# Reshaping a minibinder against an Oscillospiraceae RNA-binding protein

The target was an RNA-binding protein from Oscillospiraceae, or possibly one domain of it.

Target sequence: MELKGVVAKSAAGHDKDSFYLVVRDDGEFCYIADGRRRKLEKPKRKNKKHLKPTKTVVDVSSVKTDKQLRGILKAFNNSSEED

The site centred on the target's Thr56–Val58 strand, flanked by Lys55 and Asp59 in loops, with Ser62, Lys67, Gln68 and Ile72 in nearby helices. The binder, 94 residues long, paired its first strand with this segment through backbone hydrogen bonds.

Starting binder: QNEEDENTVPYLLIYVITIPRSEYDNRGDKPESVFVKVTDLATGRVQEMDVPVDYEIEPDEVTITIRVDFRASKGFKVEMEDPLGQKVVVEHRQ

A model of the two together, with the target as the first chain:
Amino acid sequence: MELKGVVAKSAAGHDKDSFYLVVRDDGEFCYIADGRRRKLEKPKRKNKKHLKPTKTVVDVSSVKTDKQLRGILKAFNNSSEED
Amino acid sequence: QNEEDENTVPYLLIYVITIPRSEYDNRGDKPESVFVKVTDLATGRVQEMDVPVDYEIEPDEVTITIRVDFRASKGFKVEMEDPLGQKVVVEHRQ
């Protein structure tokens, strides 16, 4: 399944339980960013099996800044930040 | 209600653009909605809808967000003209 543009929750590692935009899909692996720790200019490589995709899709080509990306993900990540 | 489109699931497409505040202030048209066409790539079914445009106005920039809620089976194509007049085509396959 192609994940580029999909908002996904990480199931593993230091990124666990946070939501990310998949900015690139290389088959078995993809690259994720959130405009915070994982900025657009340096997305993190993740195995797809460690991601739980949502049904939210973003036109990645339109996302130019980390601020835009944080805004897109705000509703997903705010509930997890209280702890 | 029973037997209705059991093979479709809800999707949310997000499209975002940001322009300088001065550009926003100088535009003559600021549409409150855009016409969106969604094609289900497996069935060929077409959905057409008017979708609200969300303008987040800040001192130095305006962020324009369009959120399209629709149902599709295995893939979709979304077509619209954004508030800046740009033709947008987004395809996704599951």

All structures and binding effects were computational predictions, with no experimental measurements. Each variant was built on, and compared with, the best design so far, called the working design.

## The binder's first strand

The variant with Ile14 to Phe and Val16 to Leu was predicted to bind less tightly than the starting design. Position 14 lost its packing against target Thr56 and Ile72 and its backbone bond to Asp59, while position 16 lost its hydrogen bond to target Ser62. Replacing two β-branched residues with larger ones may have disturbed the strand pairing.

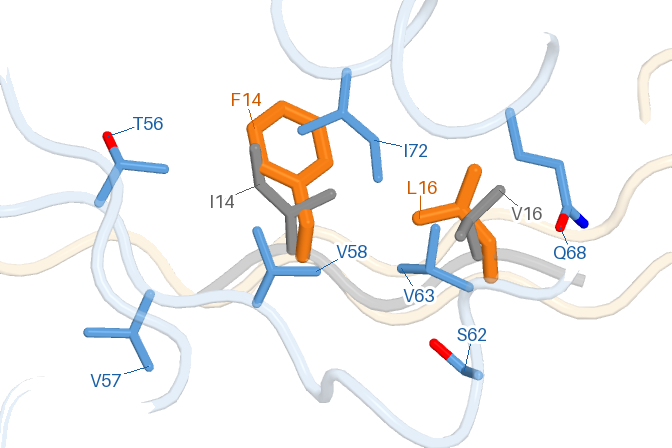
Ile14 to Phe and Val16 to Leu near target Thr56, Val57, Ser62 and Ile72, with old side chains gray, new ones orange and target residues blue. Dashes in these pictures mark polar contacts in a single prediction; the text goes by what most predictions agree on, which may be fewer bonds.

With Tyr11 to Asp and Tyr15 to Phe in place, modelled binding was looser. Asp11 gained a backbone bond to target Lys55, but binder Val9 lost contact with that lysine. Phe15 still lay against target Asp59 and Ser62. Losing either the ring at 11 or the hydroxyl at 15 could have been responsible.

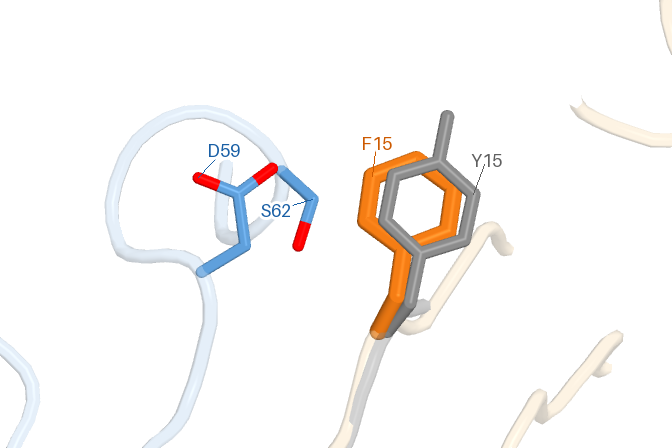
Tyr15 to Phe beside target Asp59 and Ser62.

The binder bearing Tyr11 to Trp was expected to engage the target more tightly, and became the working design. Tyrosine had rested on target Lys55, whereas tryptophan reached Val57 too. The broader ring probably covered more nonpolar surface, spanning the lysine's hydrocarbon stem and the valine.

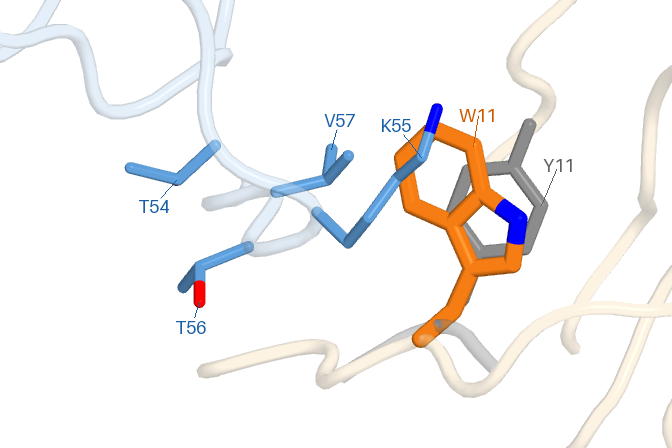
Tyr11 to Trp beside target Lys55, Thr56 and Val57.

Ile14 to Trp with Gln94 to Thr strongly disfavored complex formation in the prediction. Trp14 reached the target's Ala75 and Phe76 but, like phenylalanine before it, gave up target Thr56 and the backbone bond to Asp59. Thr94 largely withdrew from target Met1. A bulky ring at 14 again seemed to compromise the pairing, though neither replacement was tested alone.

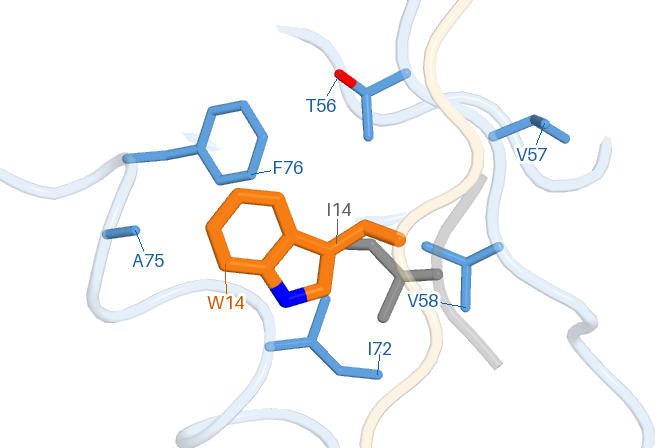
Ile14 to Trp among target Thr56, Val57, Ile72, Ala75 and Phe76.

## Around target Val57

The computed verdict on Phe76 to Leu with Val90 to Ile was strongly detrimental. The binder's Phe76 had covered target Val57, but leucine made no lasting contact with the target. Ile90 met target Asp59 as valine had, making the lost ring the more visible suspect.

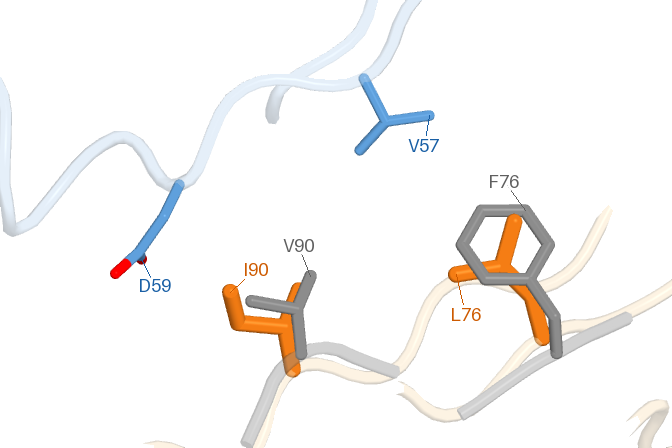
Phe76 to Leu and Val90 to Ile near target Val57 and Asp59.

The Leu12 to Val variant was predicted to bind about as tightly as the working design and was not kept. Both residues formed backbone bonds with target Lys55 and Val57 and touched Thr56, suggesting that this position worked mainly through its backbone.

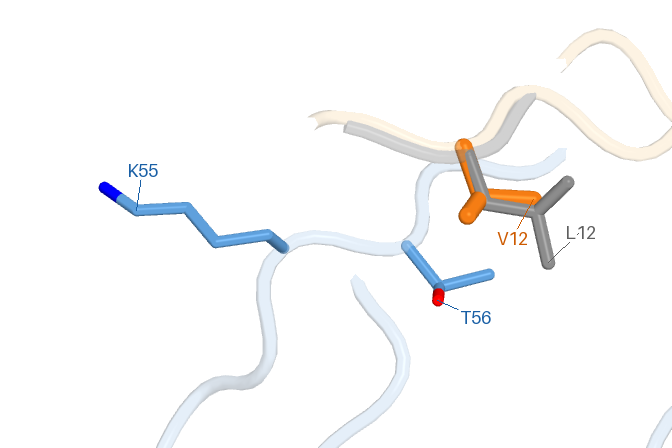
Leu12 to Val beside target Lys55 and Thr56.

Once Trp11 to Ile and His92 to Tyr were introduced, predicted binding weakened. Ile11 only grazed target Lys55 and Val57, while Tyr92 preserved histidine's contact with Val57. Contacts gained elsewhere on the first strand apparently did not compensate, consistent with a role for the large ring at 11.

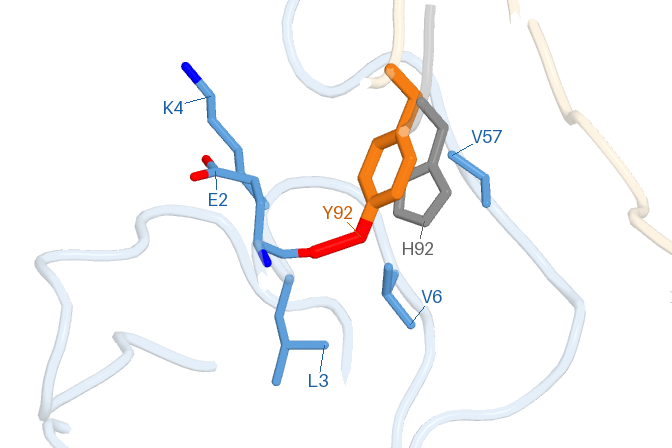
His92 to Tyr near target Lys4, Val6 and Val57.

The binder bearing His92 to Lys engaged the target about as tightly as the working design in the model. Lysine still lay against target Val57 and added a hydrogen bond to the backbone of target Lys4. That bond may barely have repaid the cost of ordering a flexible side chain, and histidine stayed.

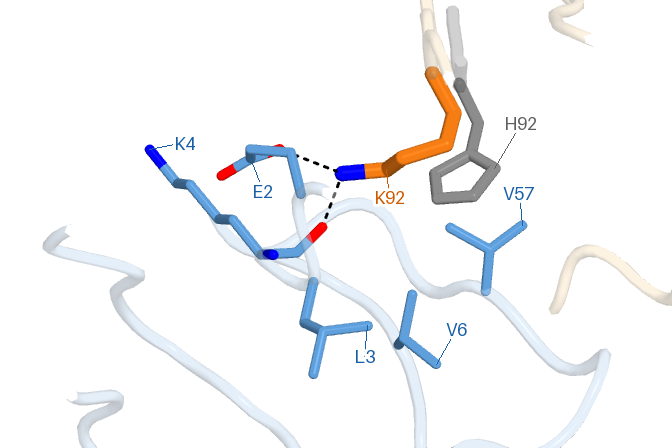
His92 to Lys near target Lys4, Val6 and Val57.

Leu13 to Ile with Val90 to Leu was predicted to disfavor complex formation. Ile13 made fuller contact with target Val57, and Leu90 remained against target Asp59. However, binder Phe76 lost Val57, and binder Val16 lost its bond to target Ser62, so the cost may have arisen in neighbouring residues.

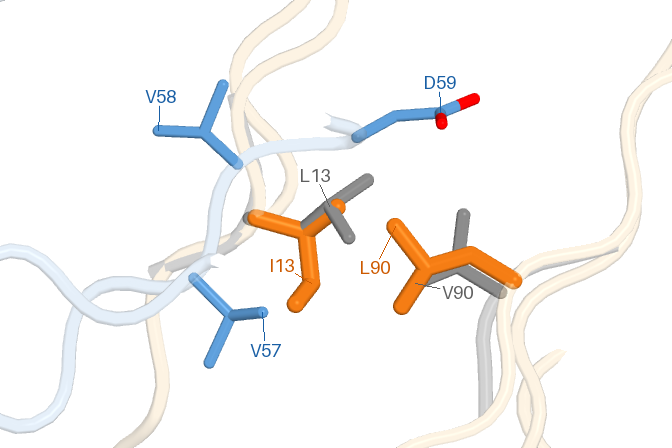
Leu13 to Ile and Val90 to Leu near target Val57, Val58 and Asp59.

Leu12 to Thr with Leu13 to Phe was computed to be beneficial, and both entered the working design. Thr12 preserved the backbone bonds. Leu13 had only brushed target Val57, whereas Phe13 settled against Asp59. Binder Ile14 and Val16 also gained contacts with target Val58 and Val63, respectively. The strand may have seated more snugly, though the credit could not be divided.

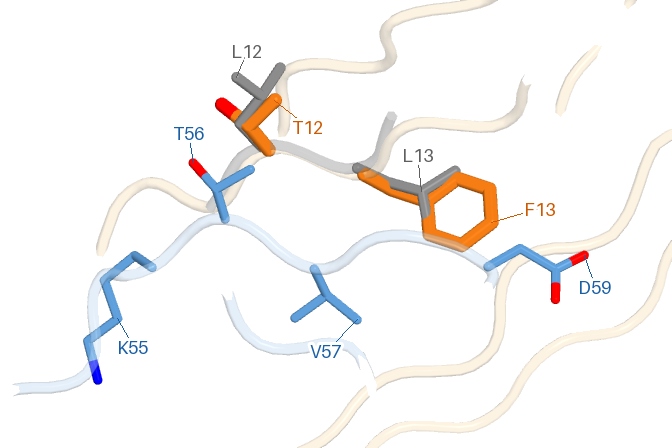
Leu12 to Thr and Leu13 to Phe along target Lys55, Thr56, Val57 and Asp59.

The variant with Phe76 to Glu and Gln94 to Tyr was expected to bind less tightly than the working design. Tyr94 gained contact with target Met1, but Glu76 scarcely reached target Val57. A carboxylate was probably a poor substitute for a ring over this hydrophobic residue.

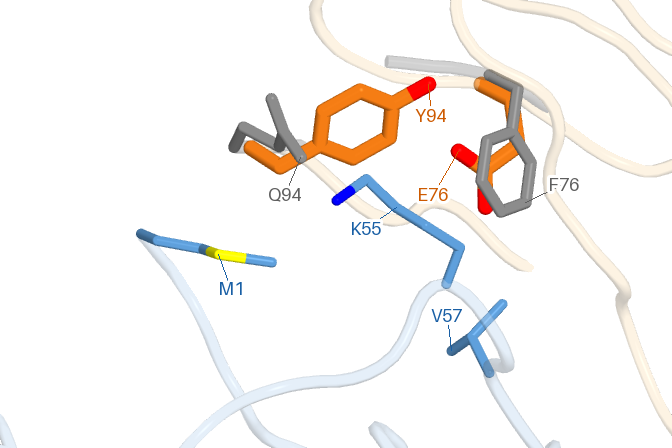
Phe76 to Glu and Gln94 to Tyr near target Met1, Lys55 and Val57.

## The charged flanks and the paired strands

With Glu58 to Asp in place, the binder was predicted to bind about as before. The shorter acid preserved the salt bridge to target Lys67, whose flexibility probably accommodated either length. Glutamate was retained.

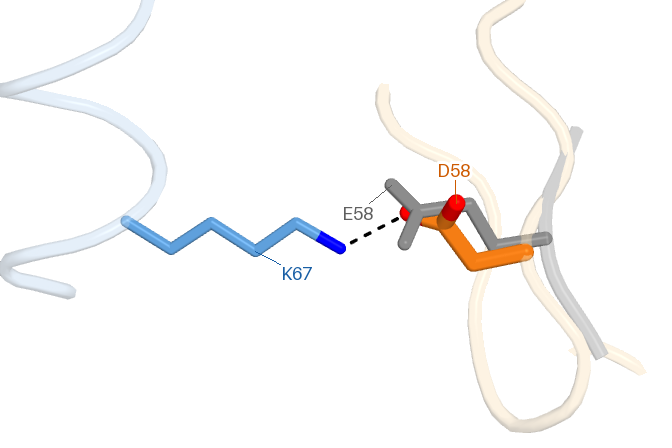
Glu58 to Asp beside target Lys67.

The binder bearing Thr12 to Asn and Ile14 to Val matched the working design in modelled affinity and did not replace it. Asn12 made the same contacts as threonine. Val14 lost target Thr56 but, unlike the aromatic replacements, kept backbone bonds to both Val57 and Asp59. A compact, β-branched residue seemed sufficient there.

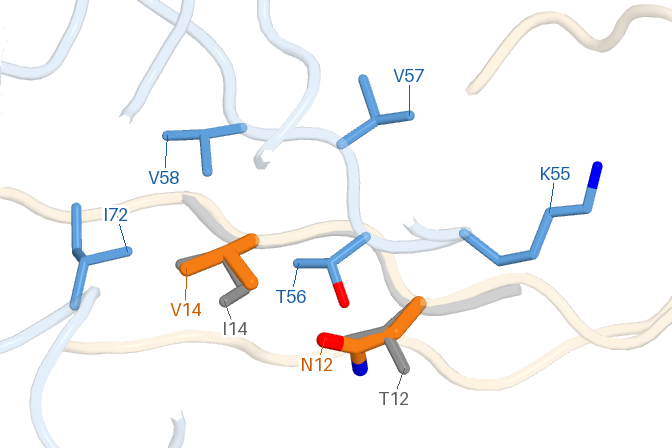
Thr12 to Asn and Ile14 to Val near target Lys55, Thr56, Val57, Val58 and Ile72.

Ile17 to Leu with Phe76 to Tyr was predicted to disfavor complex formation strongly. Position 17 remained at the fringe of target Gln68, while Tyr76 lost most of the contact with target Val57. The added hydroxyl may have displaced the ring, but an effect of Leu17 on the binder's fold could not be excluded.

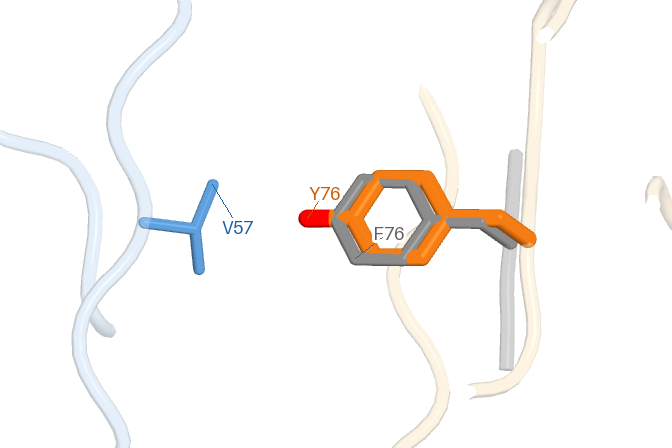
Phe76 to Tyr beside target Val57.

The computed verdict on Tyr15 to Arg with Lys77 to Arg was strongly beneficial, and both were carried forward. Arg15 kept tyrosine's contacts with target Asp59 and Ser62 and added a salt bridge to Asp59. Position 77 had no stable target contact before or after. The new charge pair was the likeliest explanation, apparently outweighing lost packing at binder Ile14 and Val16, although no variant isolated it.

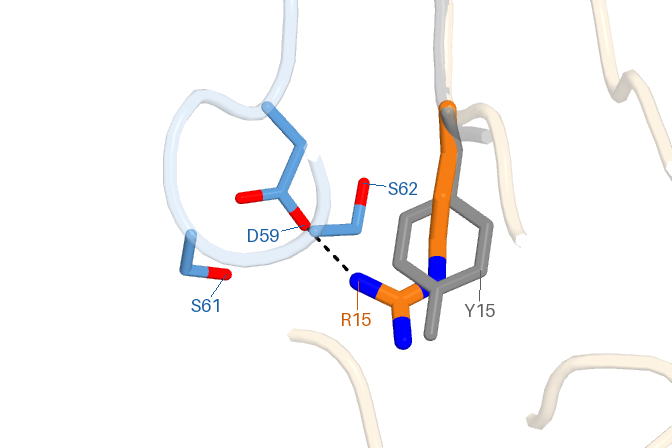
Tyr15 to Arg beside target Asp59, Ser61 and Ser62.

The variant with Val9 to Pro and Thr12 to Leu was predicted to bind about as tightly as the working design, which stayed unchanged. Pro9 touched target Lys55 as valine had, and Leu12 kept the backbone bonds. This again suggested that side-chain identity mattered little at 12.

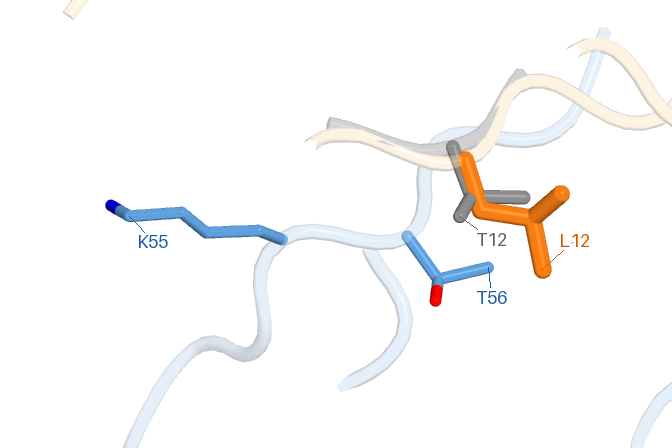
Thr12 to Leu beside target Lys55 and Thr56.

With Pro10 to Tyr and Glu58 to Gln in place, expected binding was essentially unchanged, and neither was kept. Position 10 stayed on the margin of target Lys55. Gln58 lost the salt bridge to target Lys67, perhaps at little cost because binder Glu61 also paired with that lysine.

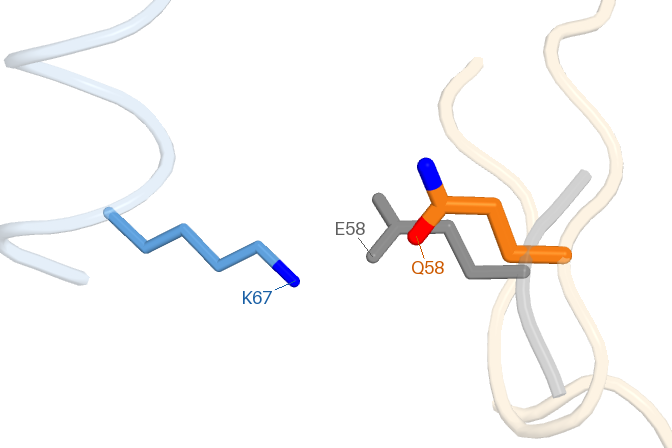
Glu58 to Gln beside target Lys67.

## The interface as a whole

The best design carried Tyr11 to Trp, Leu12 to Thr, Leu13 to Phe, Tyr15 to Arg and Lys77 to Arg. It was predicted to bind far better than the starting design, with a confidently modelled interface.

Final binder: QNEEDENTVPWTFIRVITIPRSEYDNRGDKPESVFVKVTDLATGRVQEMDVPVDYEIEPDEVTITIRVDFRASKGFRVEMEDPLGQKVVVEHRQ

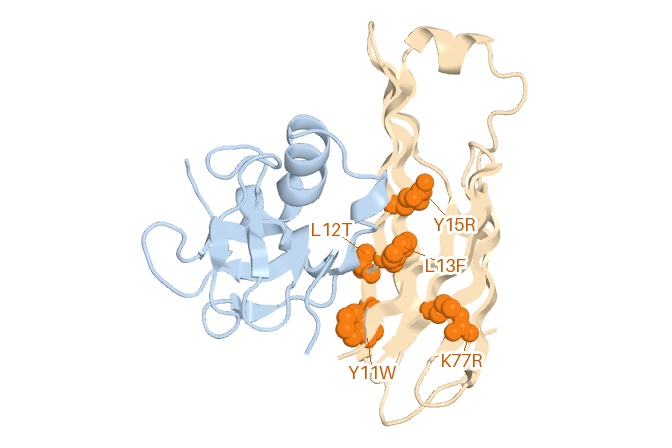
The final complex, with the target pale blue, the binder pale orange and side chains that differ from the start as orange spheres.

The predictions favored a binder that kept its backbone paired with target Lys55, Val57 and Asp59 through positions 12 and 14. Position 12 accepted varied side chains, whereas 14 suited compact isoleucine or valine. Around target Val57, the favored arrangement had tryptophan at 11 and phenylalanine at 13 and 76. Arginine at 15 complemented target Asp59, and valine at 16 maintained a backbone bond to Ser62. Positions 58 and 92 allowed some latitude.

The predictions argued against aromatic bulk at 14, small residues at 11, replacing binder Phe76 and enlarging binder Val90, though each warning came from paired replacements. Added contacts generally did not help when they came with a loss of strand pairing or of cover over target Val57.